# Antibody Fv design against the chaperone NapD

Target, chaperone NapD from a Gammaproteobacteria bacterium: MNISGVLVKAYPEKIVNIEKILATMNGVEVHGNNKDGRIVITVEQASAGRVSDTLVEIQDVPGVLSAAMIYHQFED

Starting Fv, numbered sequentially along each chain: VH: EVQLVESGGGLVQPGKSLKLSCEASGFTFSLYEMHWVRQAPGRGLESVAYINAEGSTTKYADAVKGRFTVSRDNAKNLLFLQMNILKSEDTAMYYCARLDVGTDYWGQGTMVTVSS VL: DIQMTQSPSSLPASLGDRVTINCQASQDIGRALNWYQQKPGKAPKLLIYYAALLADGVPSRFSGSGSGRDSSFTISSLESEDIGSYYCQQTRGKLFTFGPGTKLEIK

Folding the sequences together gives this model.
């Protein structure tokens, strides 16, 4: 299993609805947000390639300004 | 309260030009992408133009490319649609809209009638 | 541009009916699809976003589903206030495009 911490940025007034969208995605767990437009999530997938595909999908979510990996952990 | 108020519509002859304005209030206008959407009488909704928050990226429906230009003045909270070489098929109610994720705001529209 | 189609174009229905409207995109849009209601003389109103999420204040009798190119919208039990036109809208591109609409009428 591959686990990545991801910082998603969006305008503050869009965060609640973006979190609802992110929560519908396979392997994605929302951990919290700052009122200034930062959402902390984890992406857990069977492979690094699937993590990368999920990151692309997150970046395509309407209202997402950016999505950047903040850590990456491999777990057997 | 978010408000969007369109103006500048009217009766105009084919081949002429018209400039629509939309005044935004109740939110930080410069942080939001904006849309123009039109609806011909008795017909469906049609997106006309898109402009990003800073005004550096625009997109247009095929039917209006080369004739219409969307622009914005973020200091004055104004969105514009310059419509050139108007055709009868441009007759519609024109809405200014802020279309967010899960939230929408629309003006009441301004009517444009293109008729000889 | 991503083209959107809807079926049916007109839908007569009785109060209490389950109503379903279908929408198809010309290319894969994932779940980037909204549903709007427009009552006569009014601006449109968002009901469903991201294929299946309810906008704030929207009654639970409204629902949506789908992914890829095909989506559907359902009213579980039609009420008289639901009369109007319904539009799907793709949000994958920067220029959003709408379906041609479905006019819902009480028969």
């Amino acid at each position: 299993m591959n686990i990545s911490g991801v910082l998603v940025k969006a305008y503050p007034e869009k965060i609640v609805n973006i979190e609802k969208i992110l929560a519908t995605m396979n392997g994605v767990e929302v951990h919290g947000n700052n009122k200034d437009g930062r959402i902390v999530i984890t992406v857990e997938q069977a492979s690094a390639g699937r993590v990368s595909d999920t990151l692309v999908e997150i970046q395509d979510v309407p209202g997402v300004l950016s999505a950047a990996m903040i850590y990456h952990q491999f777990e057997d | 309260e978010v408000q969007l108020v369109e103006s500048g519509g009217g009766l105009v002859q084919p081949g002429k030009s018209l400039k629509l304005s939309c005044e935004a209030s109740g939110f930080t206008f410069s942080l939001y992408e904006m849309h123009w959407v039109r609806q011909a009488p008795g017909r469906g909704l049609e997106s006309v133009a898109y402009i990003n928050a800073e005004g550096s990226t625009t997109k247009y429906a095929d039917a209006v490319k080369g004739r219409f230009t969307v622009s914005r003045d973020n200091a004055k909270n104004l969105l514009f649609l310059q419509m050139n070489i108007l055709k009868s098929e441009d007759t519609a109610m024109y809405y200014c809209a802020r279309l967010d994720v899960g939230t929408d705001y629309w003006g009441q529209g301004t009517m444009v009638t293109v008729s000889s | 541009d991503i083209q959107m189609t809807q079926s049916p174009s007109s839908l007569p229905a009785s109060l209490g009916d389950r109503v379903t409207i279908n929408c198809q995109a010309s290319q894969d849009i994932g779940r980037a699809l909204n549903w709007y209601q427009q009552k006569p003389g009014k601006a449109p109103k968002l009901l469903i976003y991201y294929a299946a999420l309810l906008a704030d204040g929207v009654p639970s009798r409204f629902s949506g589903s789908g992914s890829g190119r095909d989506s559907s919208f359902t009213i579980s039990s039609l009420e008289s206030e639901d009369i109007g036109s319904y539009y799907c809208q793709q949000t994958r591109g920067k220029l959003f495009t709408f379906g041609p609409g479905t006019k819902l009428e009480i028969k």

All structures and changes in binding described here come from computation, not from measurement.

## Step 1

What happens when the starting design receives heavy-chain E33D and light-chain A32H/A52K?

The combination is predicted to be beneficial and becomes the template. None of the old side chains holds a steady contact with the target. The new His32, in CDR-L1, hydrogen-bonds to target Asp60 and lies against Asp60 and Pro62, while Lys52 in CDR-L2 reaches target Thr24. Heavy-chain Asp33 makes no lasting contact, though heavy-chain Val101 now meets target Lys14. The longer light-chain residues probably help by spanning gaps that alanine cannot, but their separate effects are unknown.

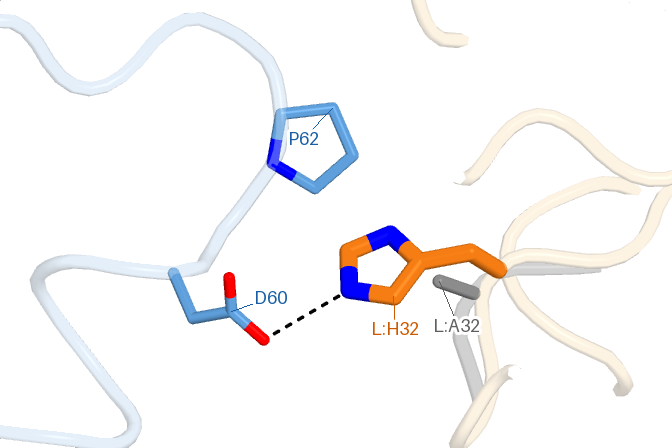
Light-chain A32H beside target Asp60 and Pro62, with the old side chain gray, the new one orange and the target's residues blue. Here and below, any dashes link polar atoms that lie close in one sampled model; the text follows the consensus of the predictions, so the two can differ.

## Step 2

How does the template respond to heavy-chain Y32T with light-chain Y50H/R92I?

This variant is far inferior by the score. Heavy-chain Thr32 loses the tyrosine's contact with target Glu13. Light-chain His50 keeps target Ile21 but lets go of Pro62, and the uncharged Ile92 cannot replace arginine's salt bridge to target Asp60. A new salt bridge between heavy-chain Asp100 and target Lys14 apparently cannot offset three losses.

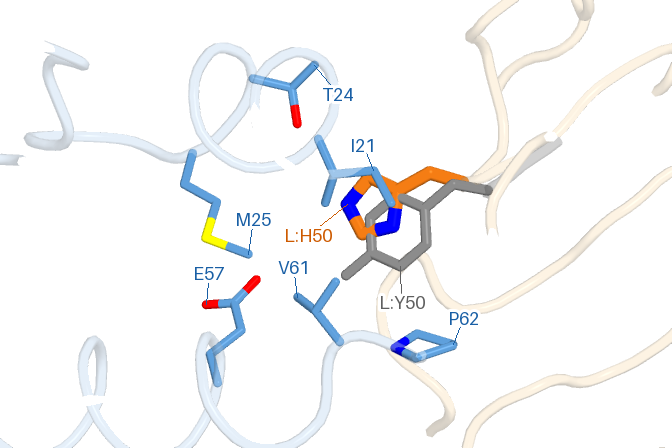
Light-chain Y50H near target Ile21 and Pro62.

## Step 3

What is the effect of heavy-chain Y32W and light-chain Y49F?

The pair is superior by the score, and both mutations join the template. In CDR-H1, the broader ring of Trp32 covers target Lys14 as well as Glu13. Heavy-chain Asp100 also settles against Lys14 and forms a salt bridge with it. Phe49, a light-chain framework residue, gives up tyrosine's hydrogen bond to target Asn17 but still rests on Asn17 and Ile21, suggesting that the ring matters more than the hydroxyl.

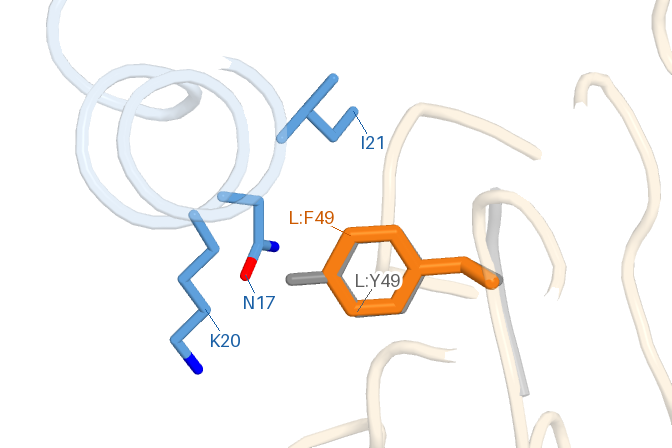
Light-chain Y49F with target Asn17, Lys20 and Ile21.

## Step 4

What follows from light-chain F49Y/Y50K?

The change is predicted to be strongly deleterious, and the variant cannot be placed reliably on the target. In the template, light-chain Phe49 and Tyr50 both touch target Ile21, and Tyr50 extends to Pro62. Lysine is the likelier culprit: it brings a charge to this nonpolar patch, whereas Tyr49 is already accommodated in the starting design.

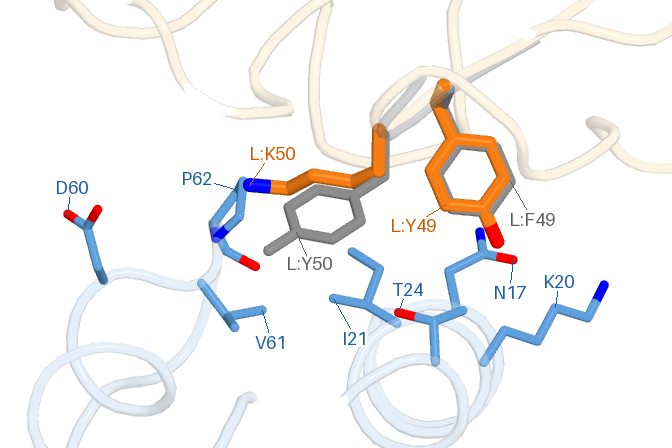
Light-chain F49Y/Y50K laid onto the earlier design's pose, near target Asn17, Ile21 and Pro62.

## Step 5

How does heavy-chain D100E fare alongside light-chain Y50F/L54P?

The result is inferior by the score. Heavy-chain Glu100 keeps the salt bridge to target Lys14 but no longer lies against it. In the light chain, Phe50 holds target Ile21 without Pro62, Pro54 loses leucine's faint contact with target Lys20, and His32 loses its hydrogen bond to target Asp60. Gains elsewhere, including heavy-chain Leu31 against target Tyr11, do not seem to repay the looser fit.

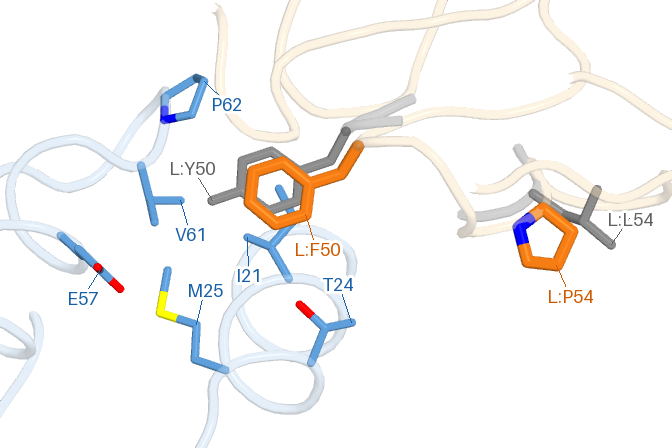
Light-chain Y50F/L54P, with target Ile21, Thr24 and Pro62.

## Step 6

What do heavy-chain D100N/G102Y and light-chain Y50F do together?

They are predicted to be highly deleterious, leaving the binding geometry uncertain. Heavy-chain Asn100 lacks the charge that pairs with target Lys14, and light-chain Phe50 alters the residue covering target Ile21 and Pro62. Heavy-chain Gly102 only grazes target Asn17, so a tyrosine there may crowd the interface or distort CDR-H3. Any of these could contribute.

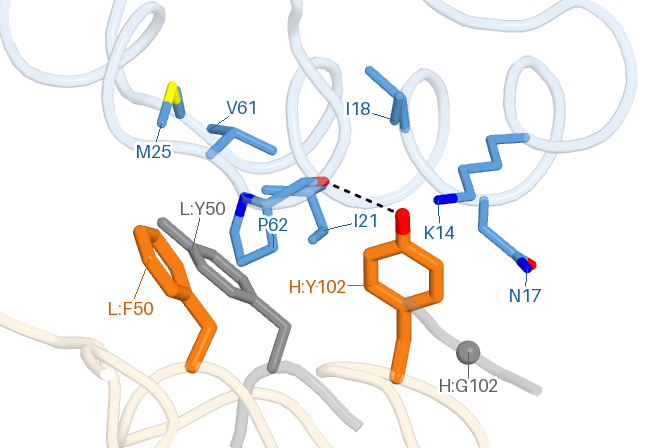
Light-chain Y50F and heavy-chain G102Y near target Asn17, Ile21 and Pro62.

## Step 7

What comes of combining heavy-chain D100E with light-chain F49L/L54P?

By the score, this design is much inferior to the template. Heavy-chain Glu100 again keeps only the salt bridge to target Lys14, and light-chain Pro54 stays off the target. Light-chain Leu49 touches target Ile21 but not Asn17, while neighboring Tyr50 loses target Pro62. Despite new contacts from position 31 of each chain, the outcome suggests that a branched side chain replaces the flat ring at 49 poorly.

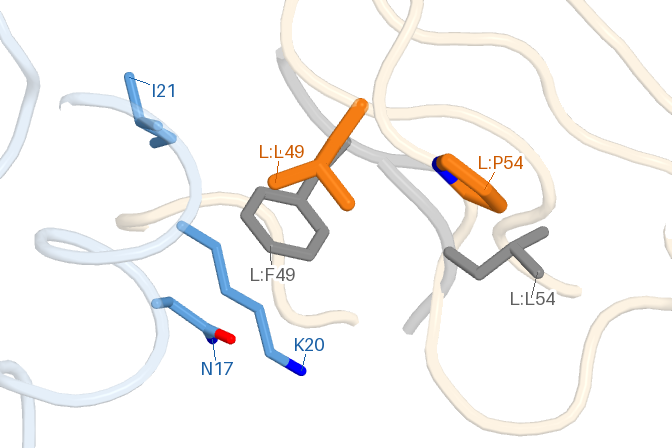
Light-chain F49L/L54P with target Asn17, Lys20 and Ile21.

## Step 8

Where do heavy-chain T103L and light-chain F49Y/K52A leave the design?

They are predicted to be deleterious. Light-chain Tyr49 regains its hydrogen bond to target Asn17 but lies only against Ile21, and Ala52 falls short of target Thr24. Heavy-chain Leu103 loses threonine's marginal contact with Asn17. Heavy-chain Asp100 and Val101 gain contacts with Asn17 while leaving target Lys14, which breaks a salt bridge. That trade may be costly, even with heavy-chain Leu31 adding a backbone hydrogen bond to Lys14.

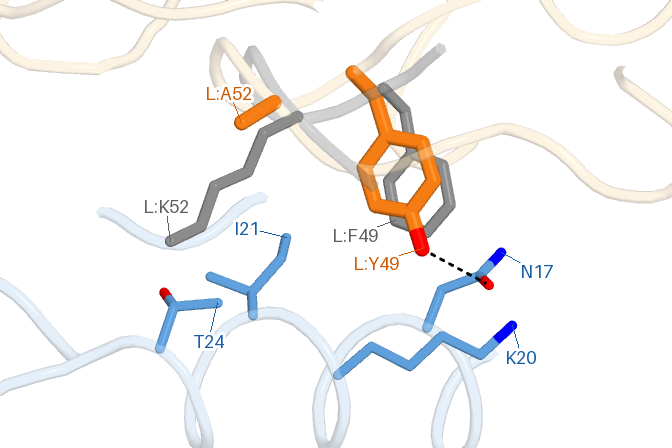
Light-chain F49Y/K52A near target Asn17, Ile21 and Thr24.

## Step 9

What is the outcome of heavy-chain G102L with light-chain F49I?

The score places this pair far below the template, and no dependable binding arrangement emerges. Both positions border target Asn17: one mutation adds bulk to CDR-H3, and the other removes the ring that also covers target Ile21. As in step 6, the loop may need glycine's small size or flexibility, but the accompanying mutation prevents a firm conclusion.

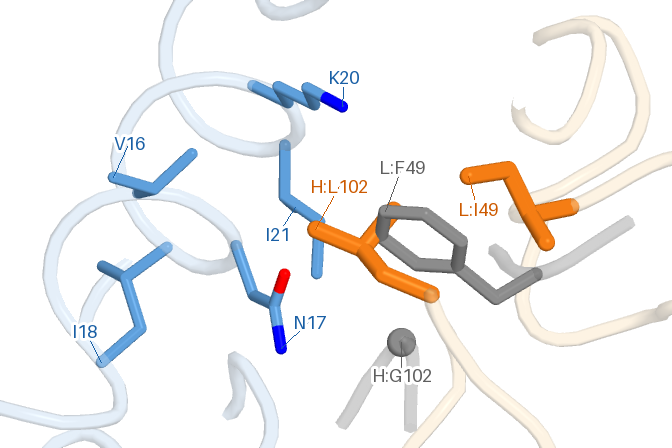
Heavy-chain G102L and light-chain F49I around target Asn17 and Ile21.

## Step 10

How does light-chain F49Y/K52D/R92K compare with the template?

It is predicted to be strongly deleterious. Light-chain Tyr49 hydrogen-bonds to target Asn17, and Lys92 preserves the salt bridge to target Asp60. However, the short, acidic Asp52 makes no contact with target Thr24, light-chain Arg31 loses its hydrogen bond to that threonine, and Tyr50 slips off target Pro62. The weakened hold around Thr24 and Pro62 is a plausible cause.

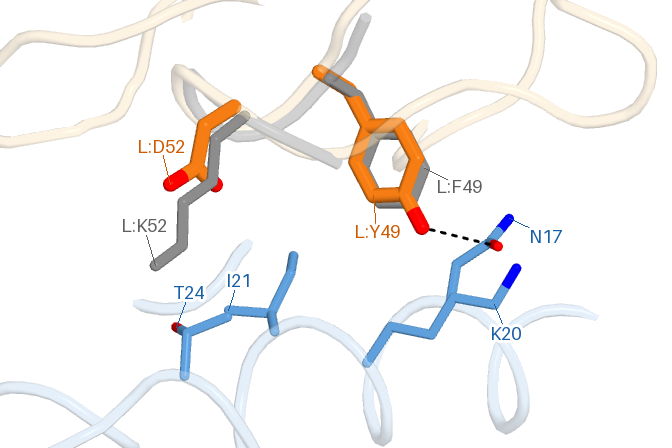
Light-chain F49Y/K52D with target Asn17, Ile21 and Thr24.

## Step 11

What does light-chain R31S/H32R do?

This CDR-L1 pair is inferior by the score. Ser31 drops arginine's hydrogen bond to target Thr24. Arg32 still lies against target Asp60 and Pro62, but its hydrogen bond goes to the Asp60 backbone. Meanwhile, light-chain Arg92 loses its salt bridge to Asp60, and Tyr50 loses Pro62. A second arginine near Asp60 may displace the first, where the compact histidine leaves room.

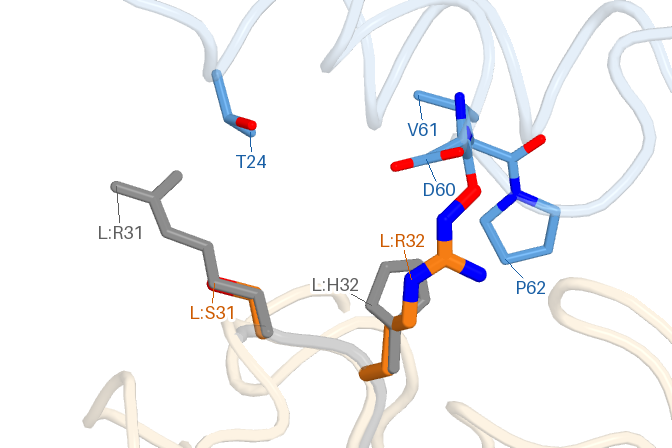
Light-chain R31S/H32R beside target Thr24, Asp60 and Pro62.

## Step 12

What results from heavy-chain V101K and light-chain R31N/Y50M?

A large deleterious effect is predicted, with no trustworthy model of the complex. In the template, heavy-chain Val101 touches target Lys14 and Pro62 and makes a backbone hydrogen bond to Asn17, so lysine would bring like charges together. Light-chain Asn31 shortens the residue that reaches target Thr24, and Met50 removes the ring over target Ile21 and Pro62. Each change is a possible cause.

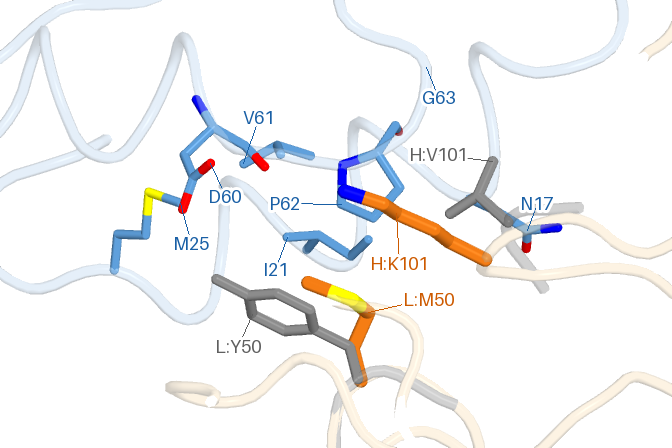
Heavy-chain V101K and light-chain Y50M laid onto the earlier design's pose, near target Asn17, Ile21 and Pro62.

## Step 13

How do heavy-chain V101A and light-chain Y50Q/L53I perform?

The variant is far inferior by the score, and its position on the target is unresolved. Heavy-chain Ala101 and light-chain Gln50 would both offer less nonpolar surface to target Pro62, which may undermine the interface. Light-chain L53I is a milder swap, at a position touching target Lys20, Ile21 and Thr24, and its own effect cannot be read here.

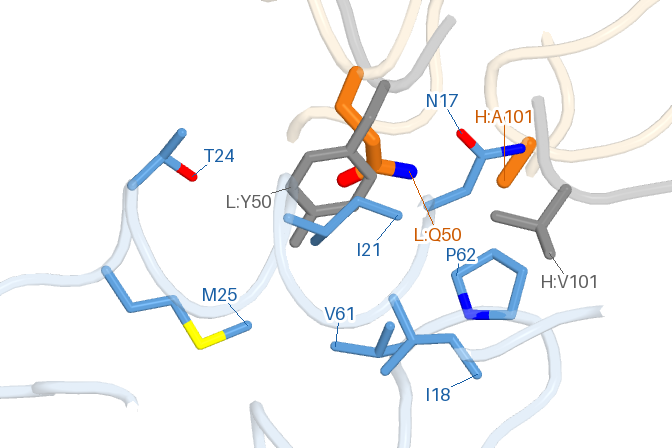
Heavy-chain V101A and light-chain Y50Q with target Asn17, Ile21 and Pro62.

## Step 14

What is the consequence of light-chain Y50W/R92N?

These mutations are predicted to be deleterious. Light-chain Trp50 keeps target Ile21 and Pro62 and adds a hydrogen bond to Thr24, although light-chain Arg31 loses its own bond to that residue. The neutral Asn92 gives up the salt bridge to target Asp60. That loss could explain the decline, so tryptophan itself is not ruled out.

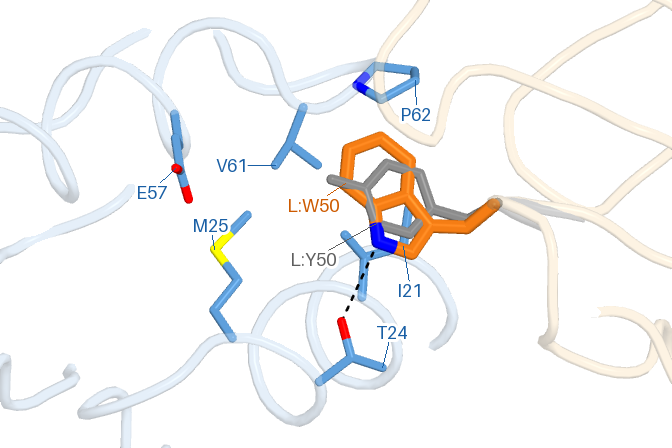
Light-chain Y50W near target Ile21, Thr24 and Pro62.

## Step 15

What happens with heavy-chain L31R and light-chain L53I?

The pair is predicted to be beneficial and is carried into the template. Heavy-chain Leu31 has no stable contact, whereas Arg31 lies against target Tyr11 and forms a salt bridge with Glu13. Light-chain Ile53 touches target Lys20, Ile21 and Thr24, just as leucine does. The new contacts point to arginine as the likelier contributor, though neither mutation is tested alone.

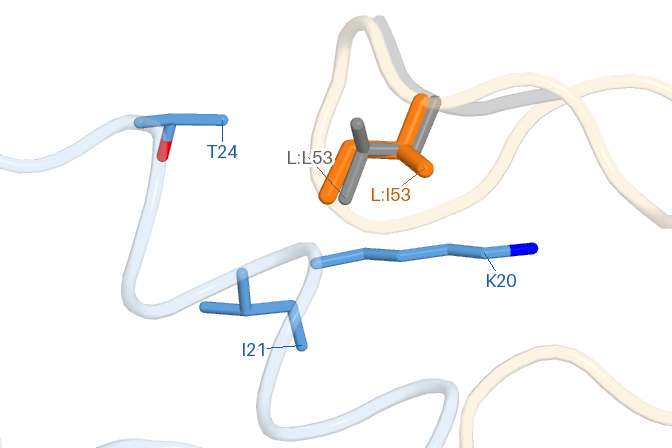
Light-chain L53I with target Lys20, Ile21 and Thr24.

## Step 16

How does the template take heavy-chain T103D and light-chain F49Y?

The variant is inferior by the score. Heavy-chain Asp103, like threonine, only brushes target Asn17. Light-chain Tyr49 keeps the ring's contacts and adds a hydrogen bond to Asn17, and heavy-chain Val101 gains target Ile21. These contacts do not explain the decline, though an unpaired charge near the interface might carry a cost.

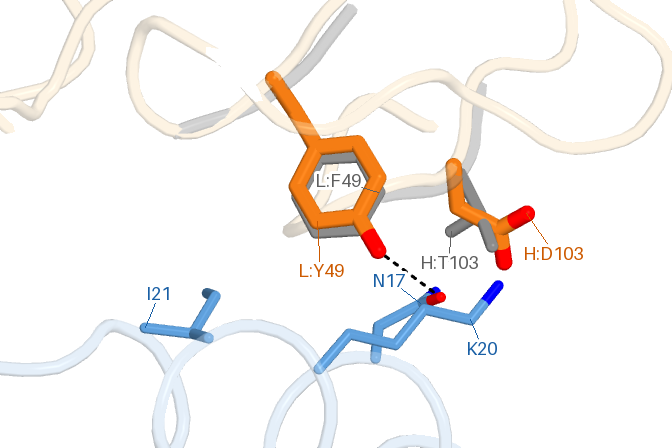
Light-chain F49Y and heavy-chain T103D near target Asn17, Lys20 and Ile21.

## Step 17

What effect do heavy-chain A53R and light-chain R92K have?

The change is predicted to be neutral, so the template stands. Light-chain Lys92 maintains the salt bridge to target Asp60. In CDR-H2, Arg53 reaches target Tyr11, which alanine does not, but it sits near the similarly charged Lys14. Heavy-chain Arg31 also loses its salt bridge to target Glu13, so gains and losses may cancel.

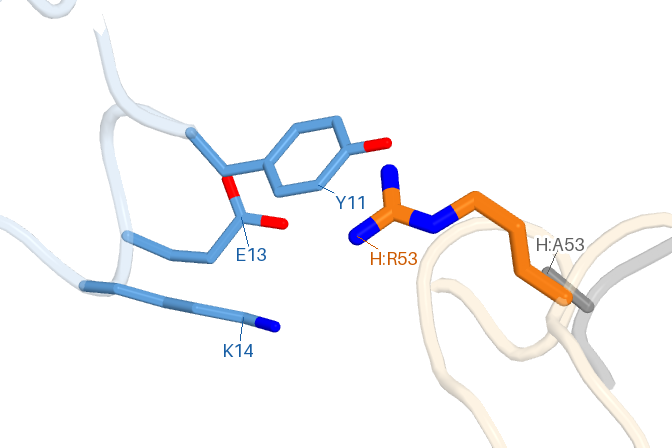
Heavy-chain A53R beside target Tyr11, Glu13 and Lys14.

## What the predictions favor

The best design comes from step 15 and carries heavy-chain L31R/Y32W/E33D and light-chain A32H/Y49F/A52K/L53I. It is far superior to the start by the score, and its interface is modelled with confidence.

Final sequence: VH: EVQLVESGGGLVQPGKSLKLSCEASGFTFSRWDMHWVRQAPGRGLESVAYINAEGSTTKYADAVKGRFTVSRDNAKNLLFLQMNILKSEDTAMYYCARLDVGTDYWGQGTMVTVSS VL: DIQMTQSPSSLPASLGDRVTINCQASQDIGRHLNWYQQKPGKAPKLLIFYAKILADGVPSRFSGSGSGRDSSFTISSLESEDIGSYYCQQTRGKLFTFGPGTKLEIK

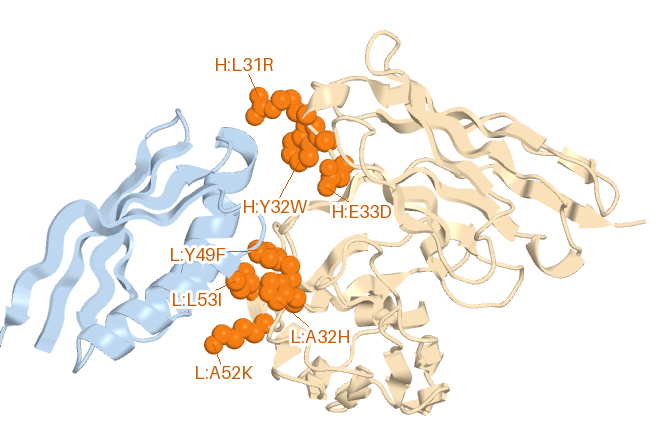
The final complex, with the target pale blue, the binder pale orange and the side chains that differ from the start as orange spheres.

The predictions favor aromatic and nonpolar cover for target Ile21 and Pro62. Light-chain Phe49, Tyr50 and Ile53 surround Ile21, while light-chain Tyr50 and His32 share Pro62 with heavy-chain Val101, whose backbone also hydrogen-bonds to target Asn17. Heavy-chain Trp32 adds a broad ring over target Glu13 and Lys14.

Around this core, they favor complementary charges: heavy-chain Arg31 for target Glu13, heavy-chain Asp100 for Lys14, light-chain Asp56 for Lys20, and arginine or perhaps lysine at light-chain 92 for Asp60. Light-chain His32 gives Asp60 a hydrogen bond, and the long light-chain Lys52 reaches target Thr24.

The predictions argue against losing the rings at light-chain 49 and 50, shortening light-chain 52, removing the charge at light-chain 92, or replacing heavy-chain Asp100, Val101 or Gly102. Restoring the hydroxyl at light-chain 49 never accompanies a gain, despite the hydrogen bond it can make. Because every step combines mutations, these preferences are inferences from groups of changes.